# Fitting a minibinder to TusB

A binder at this site on TusB, a sulfurtransferase complex subunit from Glaciecola sp., faced a mixed chemical problem. Greasy side chains from helices and strands lay beside polar and charged groups. Covering the former releases ordered water, but covering the latter is costly unless they gain new partners.

Target sequence: MALTILVTSSPTVLSSDQLITQITELQQQHQIVQIFFLAEGLMHTLDHSLITYLSHLNIASQTQQPIEIGYCPSSAARHIPNYHSDIVNDYGLTQFYALIHHSQQLEQM

Starting binder, 70 residues: NEDEDEEEEKKLLIKILKLLARRMGKNGEFVEFIEEKLKKFKGDESAEEVLEEIFEYANKKEIKFEIENN

Modelled complex:
């Protein structure tokens, strides 16, 4: 089952360690095709452990379909000035829509 | 074609919002909020800004999408 994960809760509501645990558990039950950070959820990407975890997700999936890891540029402008990441990508709405439309399930965290 | 690019972005935003509203199916308040944003979208906001506002609204109202079982 193809799954899109939307991360919208701040680290004060859902810790980055809990987020890692939940993503890992969901991956056991679903084919994650997208993890997208927006609103206060973008703050998780400042956590070094989370970024390291995310970088390993796509390395481990080299023989499988890659997981798209993206963020909302307006969330960055609002919450993290001058945000930049080599792991979490600024990709366009066409790709965002296509991945959500392809997903059978949507999980918001 | 500057007018065509703007219309395509608007159409894409509408598709995204309708998809999200369908996934929230039972939450009439959220669907109404989406419809209000669509009516007031005048092109002075980017599509990403509209998405940001919608998810901030969902967070503020503690609205969550449900995982569908198959």
């Amino acid at each position: 089952m193809a799954l899109t994960i939307l991360v919208t809760s701040s680290p004060t509501v859902l810790s980055s360690d809990q987020l890692i645990t939940q993503i890992t558990e969901l991956q056991q039950q679903h084919q994650i095709v997208q993890i997208f950070f927006l609103a206060e959820g973008l703050m998780h990407t400042l956590d070094h452990s989370l970024i390291t975890y995310l970088s390993h997700l796509n390395i481990a999936s080299q023989t499988q379909q890659p997981i798209e890891i993206g963020y909302c540029p307006s969330s960055a402008a609002r919450h993290i000035p001058n945000y930049h990441s080599d792991i979490v990508n600024d990709y366009g709405l066409t790709q965002f829509y296509a991945l959500i439309h392809h997903s059978q399930q949507l999980e918001q965290m | 074609n500057e007018d065509e690019d703007e219309e395509e972005e608007k159409k894409l935003l509408i598709k995204i919002l309708k998809l999200l509203a369908r996934r929230m199916g039972k939450n009439g308040e959220f669907v109404e909020f989406i419809e209000e944003k669509l009516k007031k979208f005048k092109g002075d906001e980017s599509a990403e800004e509209v998405l940001e506002e919608i998810f901030e609204y969902a967070n503020k109202k503690e609205i969550k999408f449900e995982i569908e079982n198959n």

All structures and outcomes here came from comparing predicted interfaces, and none was measured. Each step modified the running best, which was replaced only when a variant ranked better.

## The helices and the terminal loop

In step 1, L19P/K64E ranked worse than the starting design. Binder L19, in helix 1, had rested against target Y97, I100 and H101, whereas loop residue K64 only grazed target Q108. The variant had no reliable pose. Proline interrupts a helix's hydrogen bonding, making it the likelier culprit, though it was not tested alone.

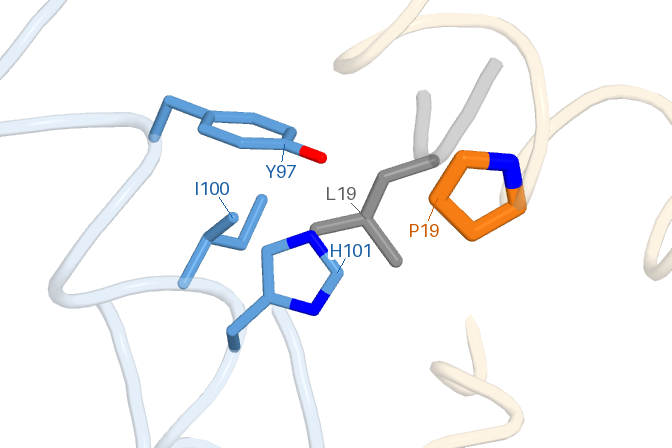
L19P beside target Y97, I100 and H101, with the old side chain gray, the new one orange and the target blue. In every panel, a dashed line is a polar contact in that particular model; only those that persist from model to model count as bonds in the text.

Step 2, L20A/E56F, also scored below the start. L20 in helix 1 had brushed target L106, and E56 in helix 3 had formed a salt bridge with target R78. Lost nonpolar bulk or lost charge could have mattered, but no dependable pose emerged to distinguish them.

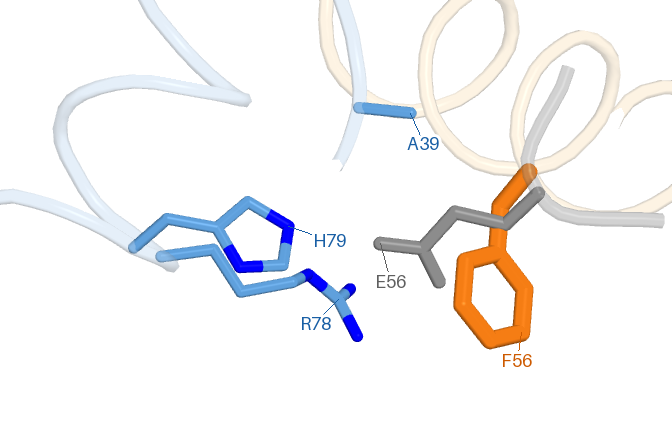
E56F, overlaid on the earlier pose, with target A39, R78 and H79.

K15L/F65Y, in step 3, left the ranking about unchanged. Leucine lay against target Y97 as the binder's lysine had. Y65 lost the phenylalanine's contacts with target L106 and Q108, while binder R23 reached target L106 and binder E52 lost its salt bridge to target R78.

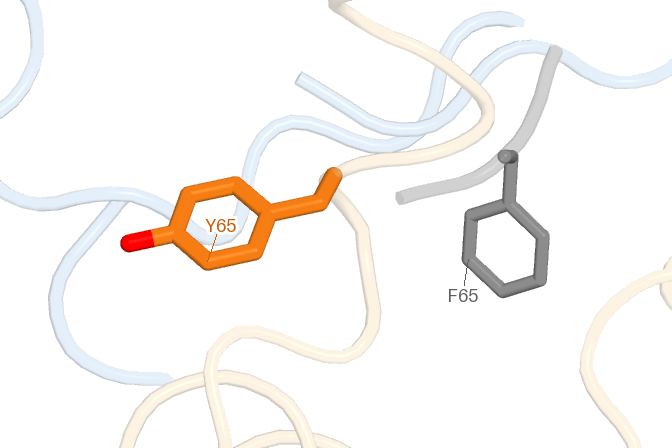
F65Y, with the old binder overlaid on the new pose and no target residue close enough to draw.

Step 4 tried I63F, which scored about level. Both side chains merely skimmed target Q108 from the binder's loop, so the ring apparently found little to cover.

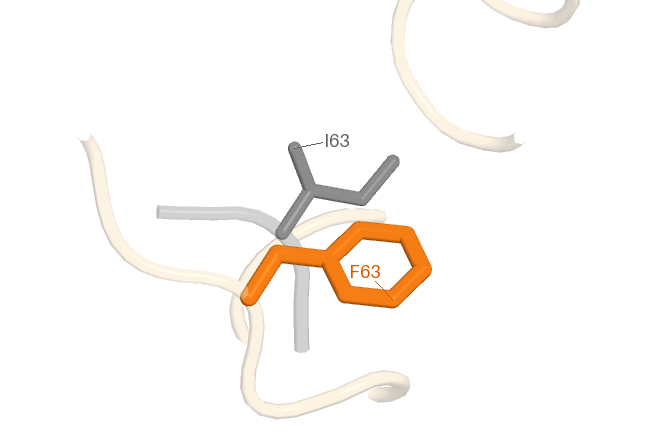
I63F, with no target residue near enough to draw.

In step 5, F65Y alone ranked about the same. Tyrosine again made no steady contact, but binder R23 and M24 met target L106, and M24 also reached target Q108, perhaps compensating. This suggested that K15L had been roughly neutral too.

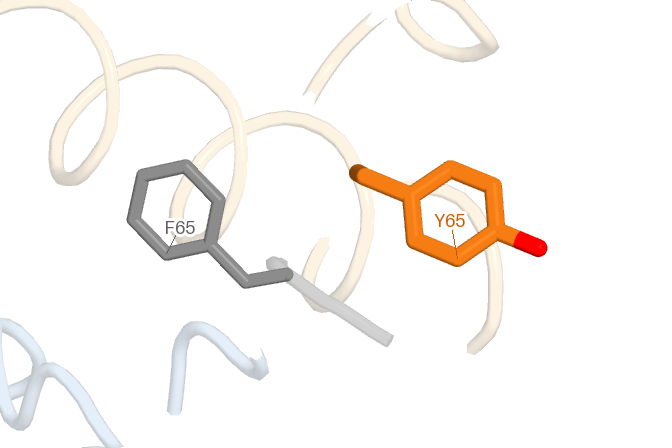
F65Y, with the old binder placed on the new pose and no target residue in drawing range.

## Helix 3 and the target's strands

The calculation was indifferent to E52R/A58K in step 6. Binder E52 had hydrogen-bonded to target S75 and H79 and paired with target R78. In a shifted pose, arginine paired with target E40 instead, so one salt bridge may have substituted for another. K58 stayed at the fringe, near target L106 and Q108.

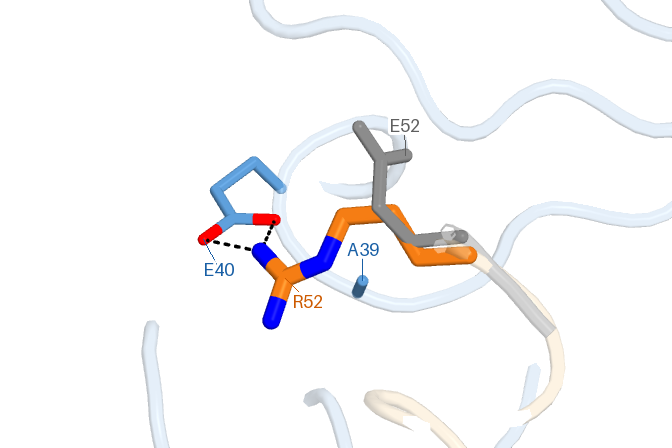
E52R with target A39 and E40, the old binder overlaid on the new pose.

Step 7, F55M/I67F/N70Q, ranked better and became the running best. Binder F55 had covered target L6, T8 and L38. As the pose shifted, M55 sat against target L6 and Q108, with a backbone hydrogen bond to the latter, and binder L51 met target L38. I67 had touched target Q105 and E107, whereas F67 reached target I100, Q104 and L106. Q70, like N70, made no steady contact.

Binder F67 and F65 also formed backbone-to-backbone hydrogen bonds with target Q104 and L106, respectively. Such strand-like pairing satisfies polar groups while placing side chains together, which may explain the gain, although no substitution was isolated.

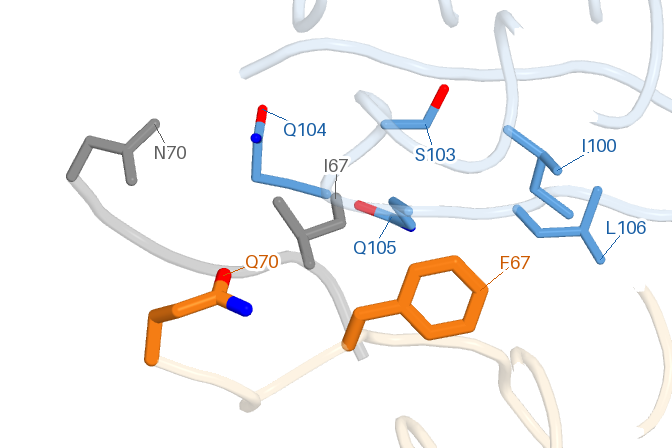
I67F/N70Q with target I100 and S103 through L106, the old binder overlaid on the new pose.

## The middle of the interface

In step 8, I16L/L20Y/E49S scored far below the running best. Binder I16 had nestled against target L93, F96 and Y97, L20 had grazed target I100 and L106, and E49 had paired with target R78. No pose could be trusted. Altered shape or crowding in helix 1 was a plausible cause, but so was the lost salt bridge.

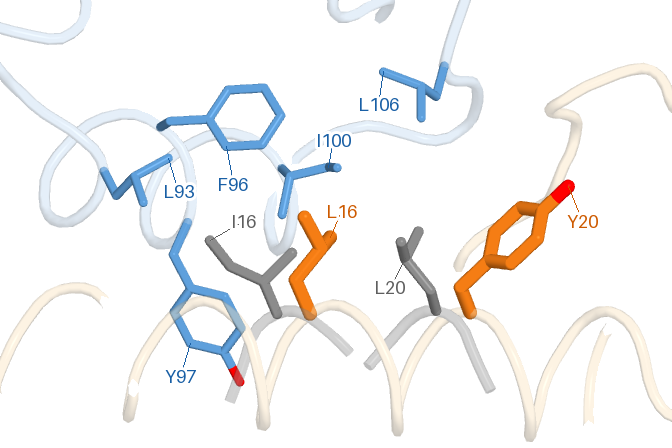
I16L/L20Y with target L93, F96, Y97, I100 and L106.

L51E, in step 9, was a much poorer predicted binder. The helix 3 leucine had packed against target L38, and the variant yielded no reliable pose. A carboxylate is costly to strip of water beside a hydrocarbon.

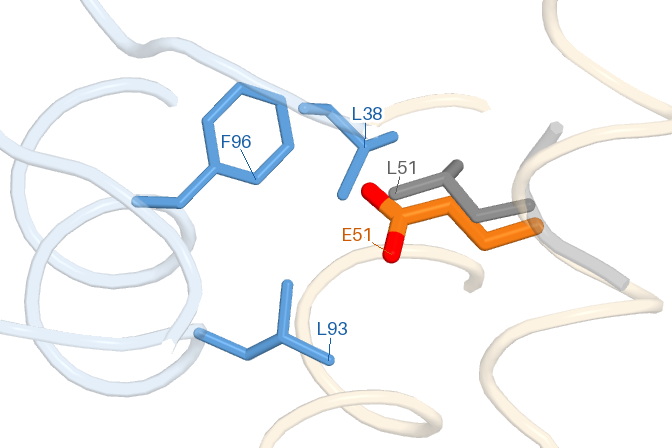
L51E, overlaid on the earlier pose, with target L38, L93 and F96.

Step 10, L51A, ranked far worse as well, again without a dependable pose. Alanine carries no charge, so charge alone could not explain both results. Both substitutions removed a large nonpolar side chain, probably needed to cover target L38 or support the binder's fold.

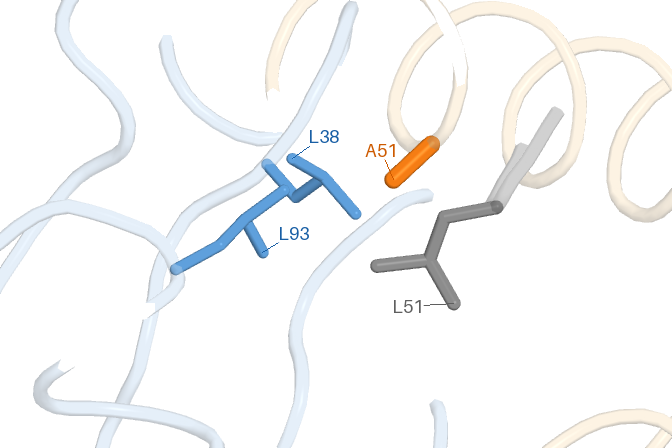
L51A with target L38 and L93.

## The interface along helices 1 and 3

In step 11, N59K was favored by the calculation and carried forward. Binder N59 had only brushed target Q108, while lysine lay against it and hydrogen-bonded to target S9. Its longer chain and terminal amine plausibly suited this polar edge. Elsewhere, binder E48 gained a hydrogen bond to the backbone of target A39, while binder E49 lost its salt bridge to target R78.

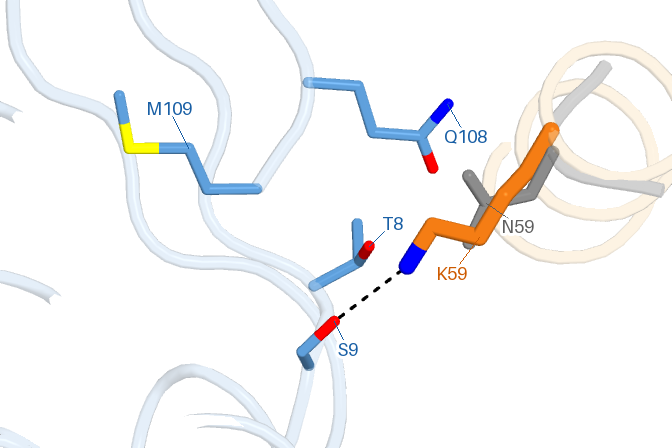
N59K with target T8, S9, Q108 and M109.

Step 12, L19N/F67I, ranked far worse. Binder N19 hydrogen-bonded to target Y97 but gave up leucine's packing on that residue and target H101. I67 kept the backbone bond to target Q104 but lost contact with target L106. Reduced nonpolar coverage at either position could explain the drop, which new hydrogen bonds elsewhere did not offset.

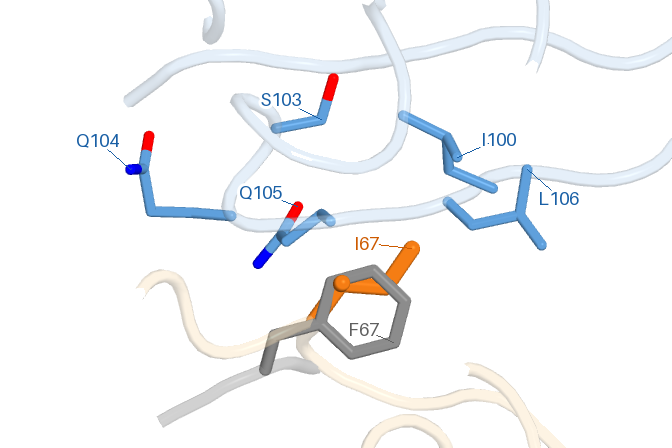
F67I with target I100 and S103 through L106.

L12I/G28K scored above the running best in step 13 and replaced it. Binder I12 retained leucine's contacts with target L93 and T94 but lost target Y97, and position 28 had no steady contact before or after. The contacts did not explain the gain, though replacing a flexible glycine may have steadied helix 2.

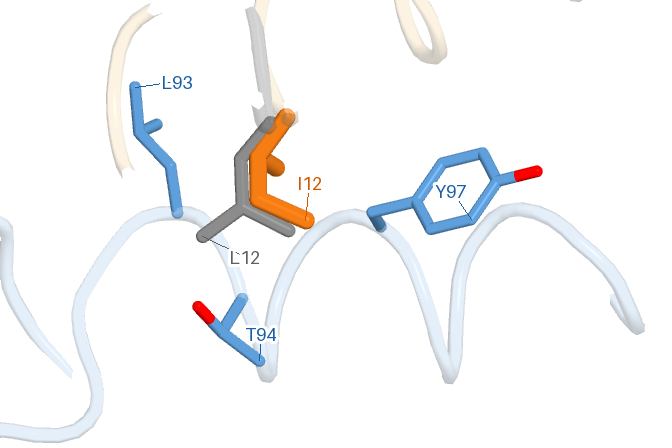
L12I with target L93, T94 and Y97.

Step 14, R23Y/M55F, ranked about level. Binder R23 had hydrogen-bonded to the backbone of target H101 and S103, whereas tyrosine only skimmed target I100 and H101. F55 kept methionine's contacts and added target L106. The effects may have cancelled, or both may have been small.

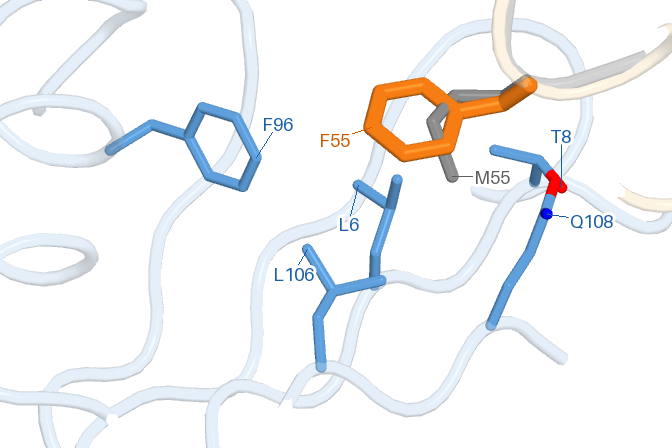
M55F with target L6, T8, F96, L106 and Q108.

In step 15, L19V/E52F made no clear difference to the ranking. Binder V19 preserved packing on target Y97 and H101. F52 still touched target A39 and traded the salt bridge with target R78 for contact with target T8, suggesting again that this bridge was replaceable.

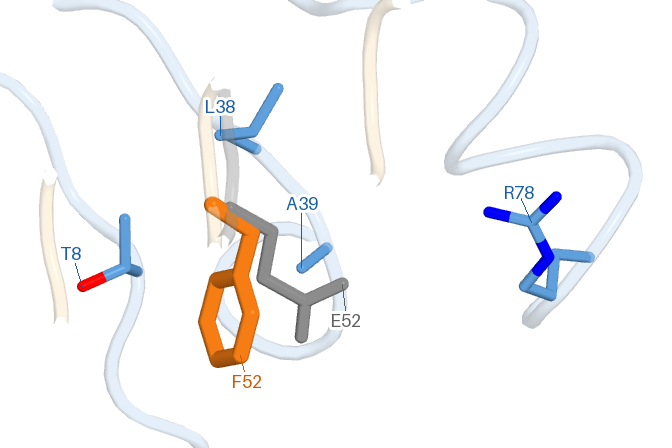
E52F with target T8, L38, A39 and R78.

E49P, in step 16, scored about the same. Both binder residues made only glancing contact with target R78. Proline is often tolerated near the start of a helix, which may have applied here.

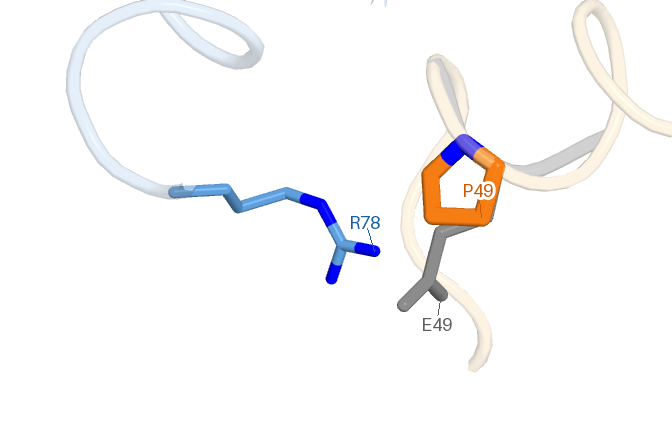
E49P with target R78.

Step 17, L19F/N27E, was a better predicted binder and was kept. Binder L19 had contacted target Y97 and H101, while F19 covered target I100 and H101, and binder R23 lost its hydrogen bonds to the target backbone. Loop position 27 had no steady contact in either form. The broader ring therefore offered the likelier explanation, though it was not tested alone.

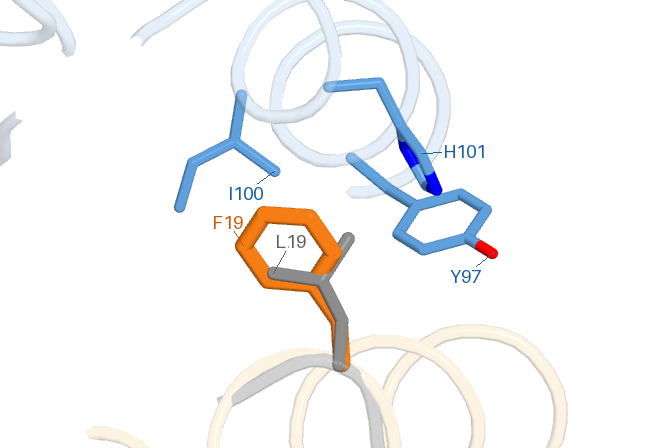
L19F with target Y97, I100 and H101.

## The whole interface

The step 17 design was the overall best, ranking far above the start with a confidently predicted interface. It carried L12I/L19F/N27E/G28K/F55M/N59K/I67F/N70Q.

Final sequence: NEDEDEEEEKKILIKILKFLARRMGKEKEFVEFIEEKLKKFKGDESAEEVLEEIMEYAKKKEIKFEFENQ

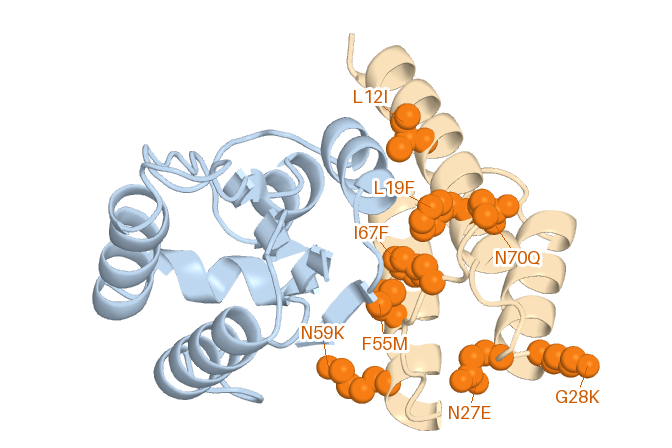
The final complex, with the target pale blue, the binder pale orange and side chains that differ from the start as orange spheres.

The predictions favored nonpolar coverage from three parts of the binder. In helix 1, I12, I16 and F19 covered the target helix from L93 to H101. In helix 3, L51 covered target L38, and methionine or phenylalanine at 55 met target L6. In the terminal loop, F65 and F67 paired backbones with target L106 and Q104, and F67 also reached target I100.

Around these contacts, the calculation favored lysine at binder position 59, within reach of target S9. Binder E9 hydrogen-bonded to target S74, and binder E48 and E49 paired with target R78, although position 49 tolerated proline and position 52 accepted quite different side chains.

The clearest thing to avoid was a small or charged residue at binder position 51. Proline or asparagine at 19, a return to isoleucine at 67, and substitutions at 16, 20 and 56 also appeared in disfavored designs, but only in combinations, so their individual costs remained uncertain.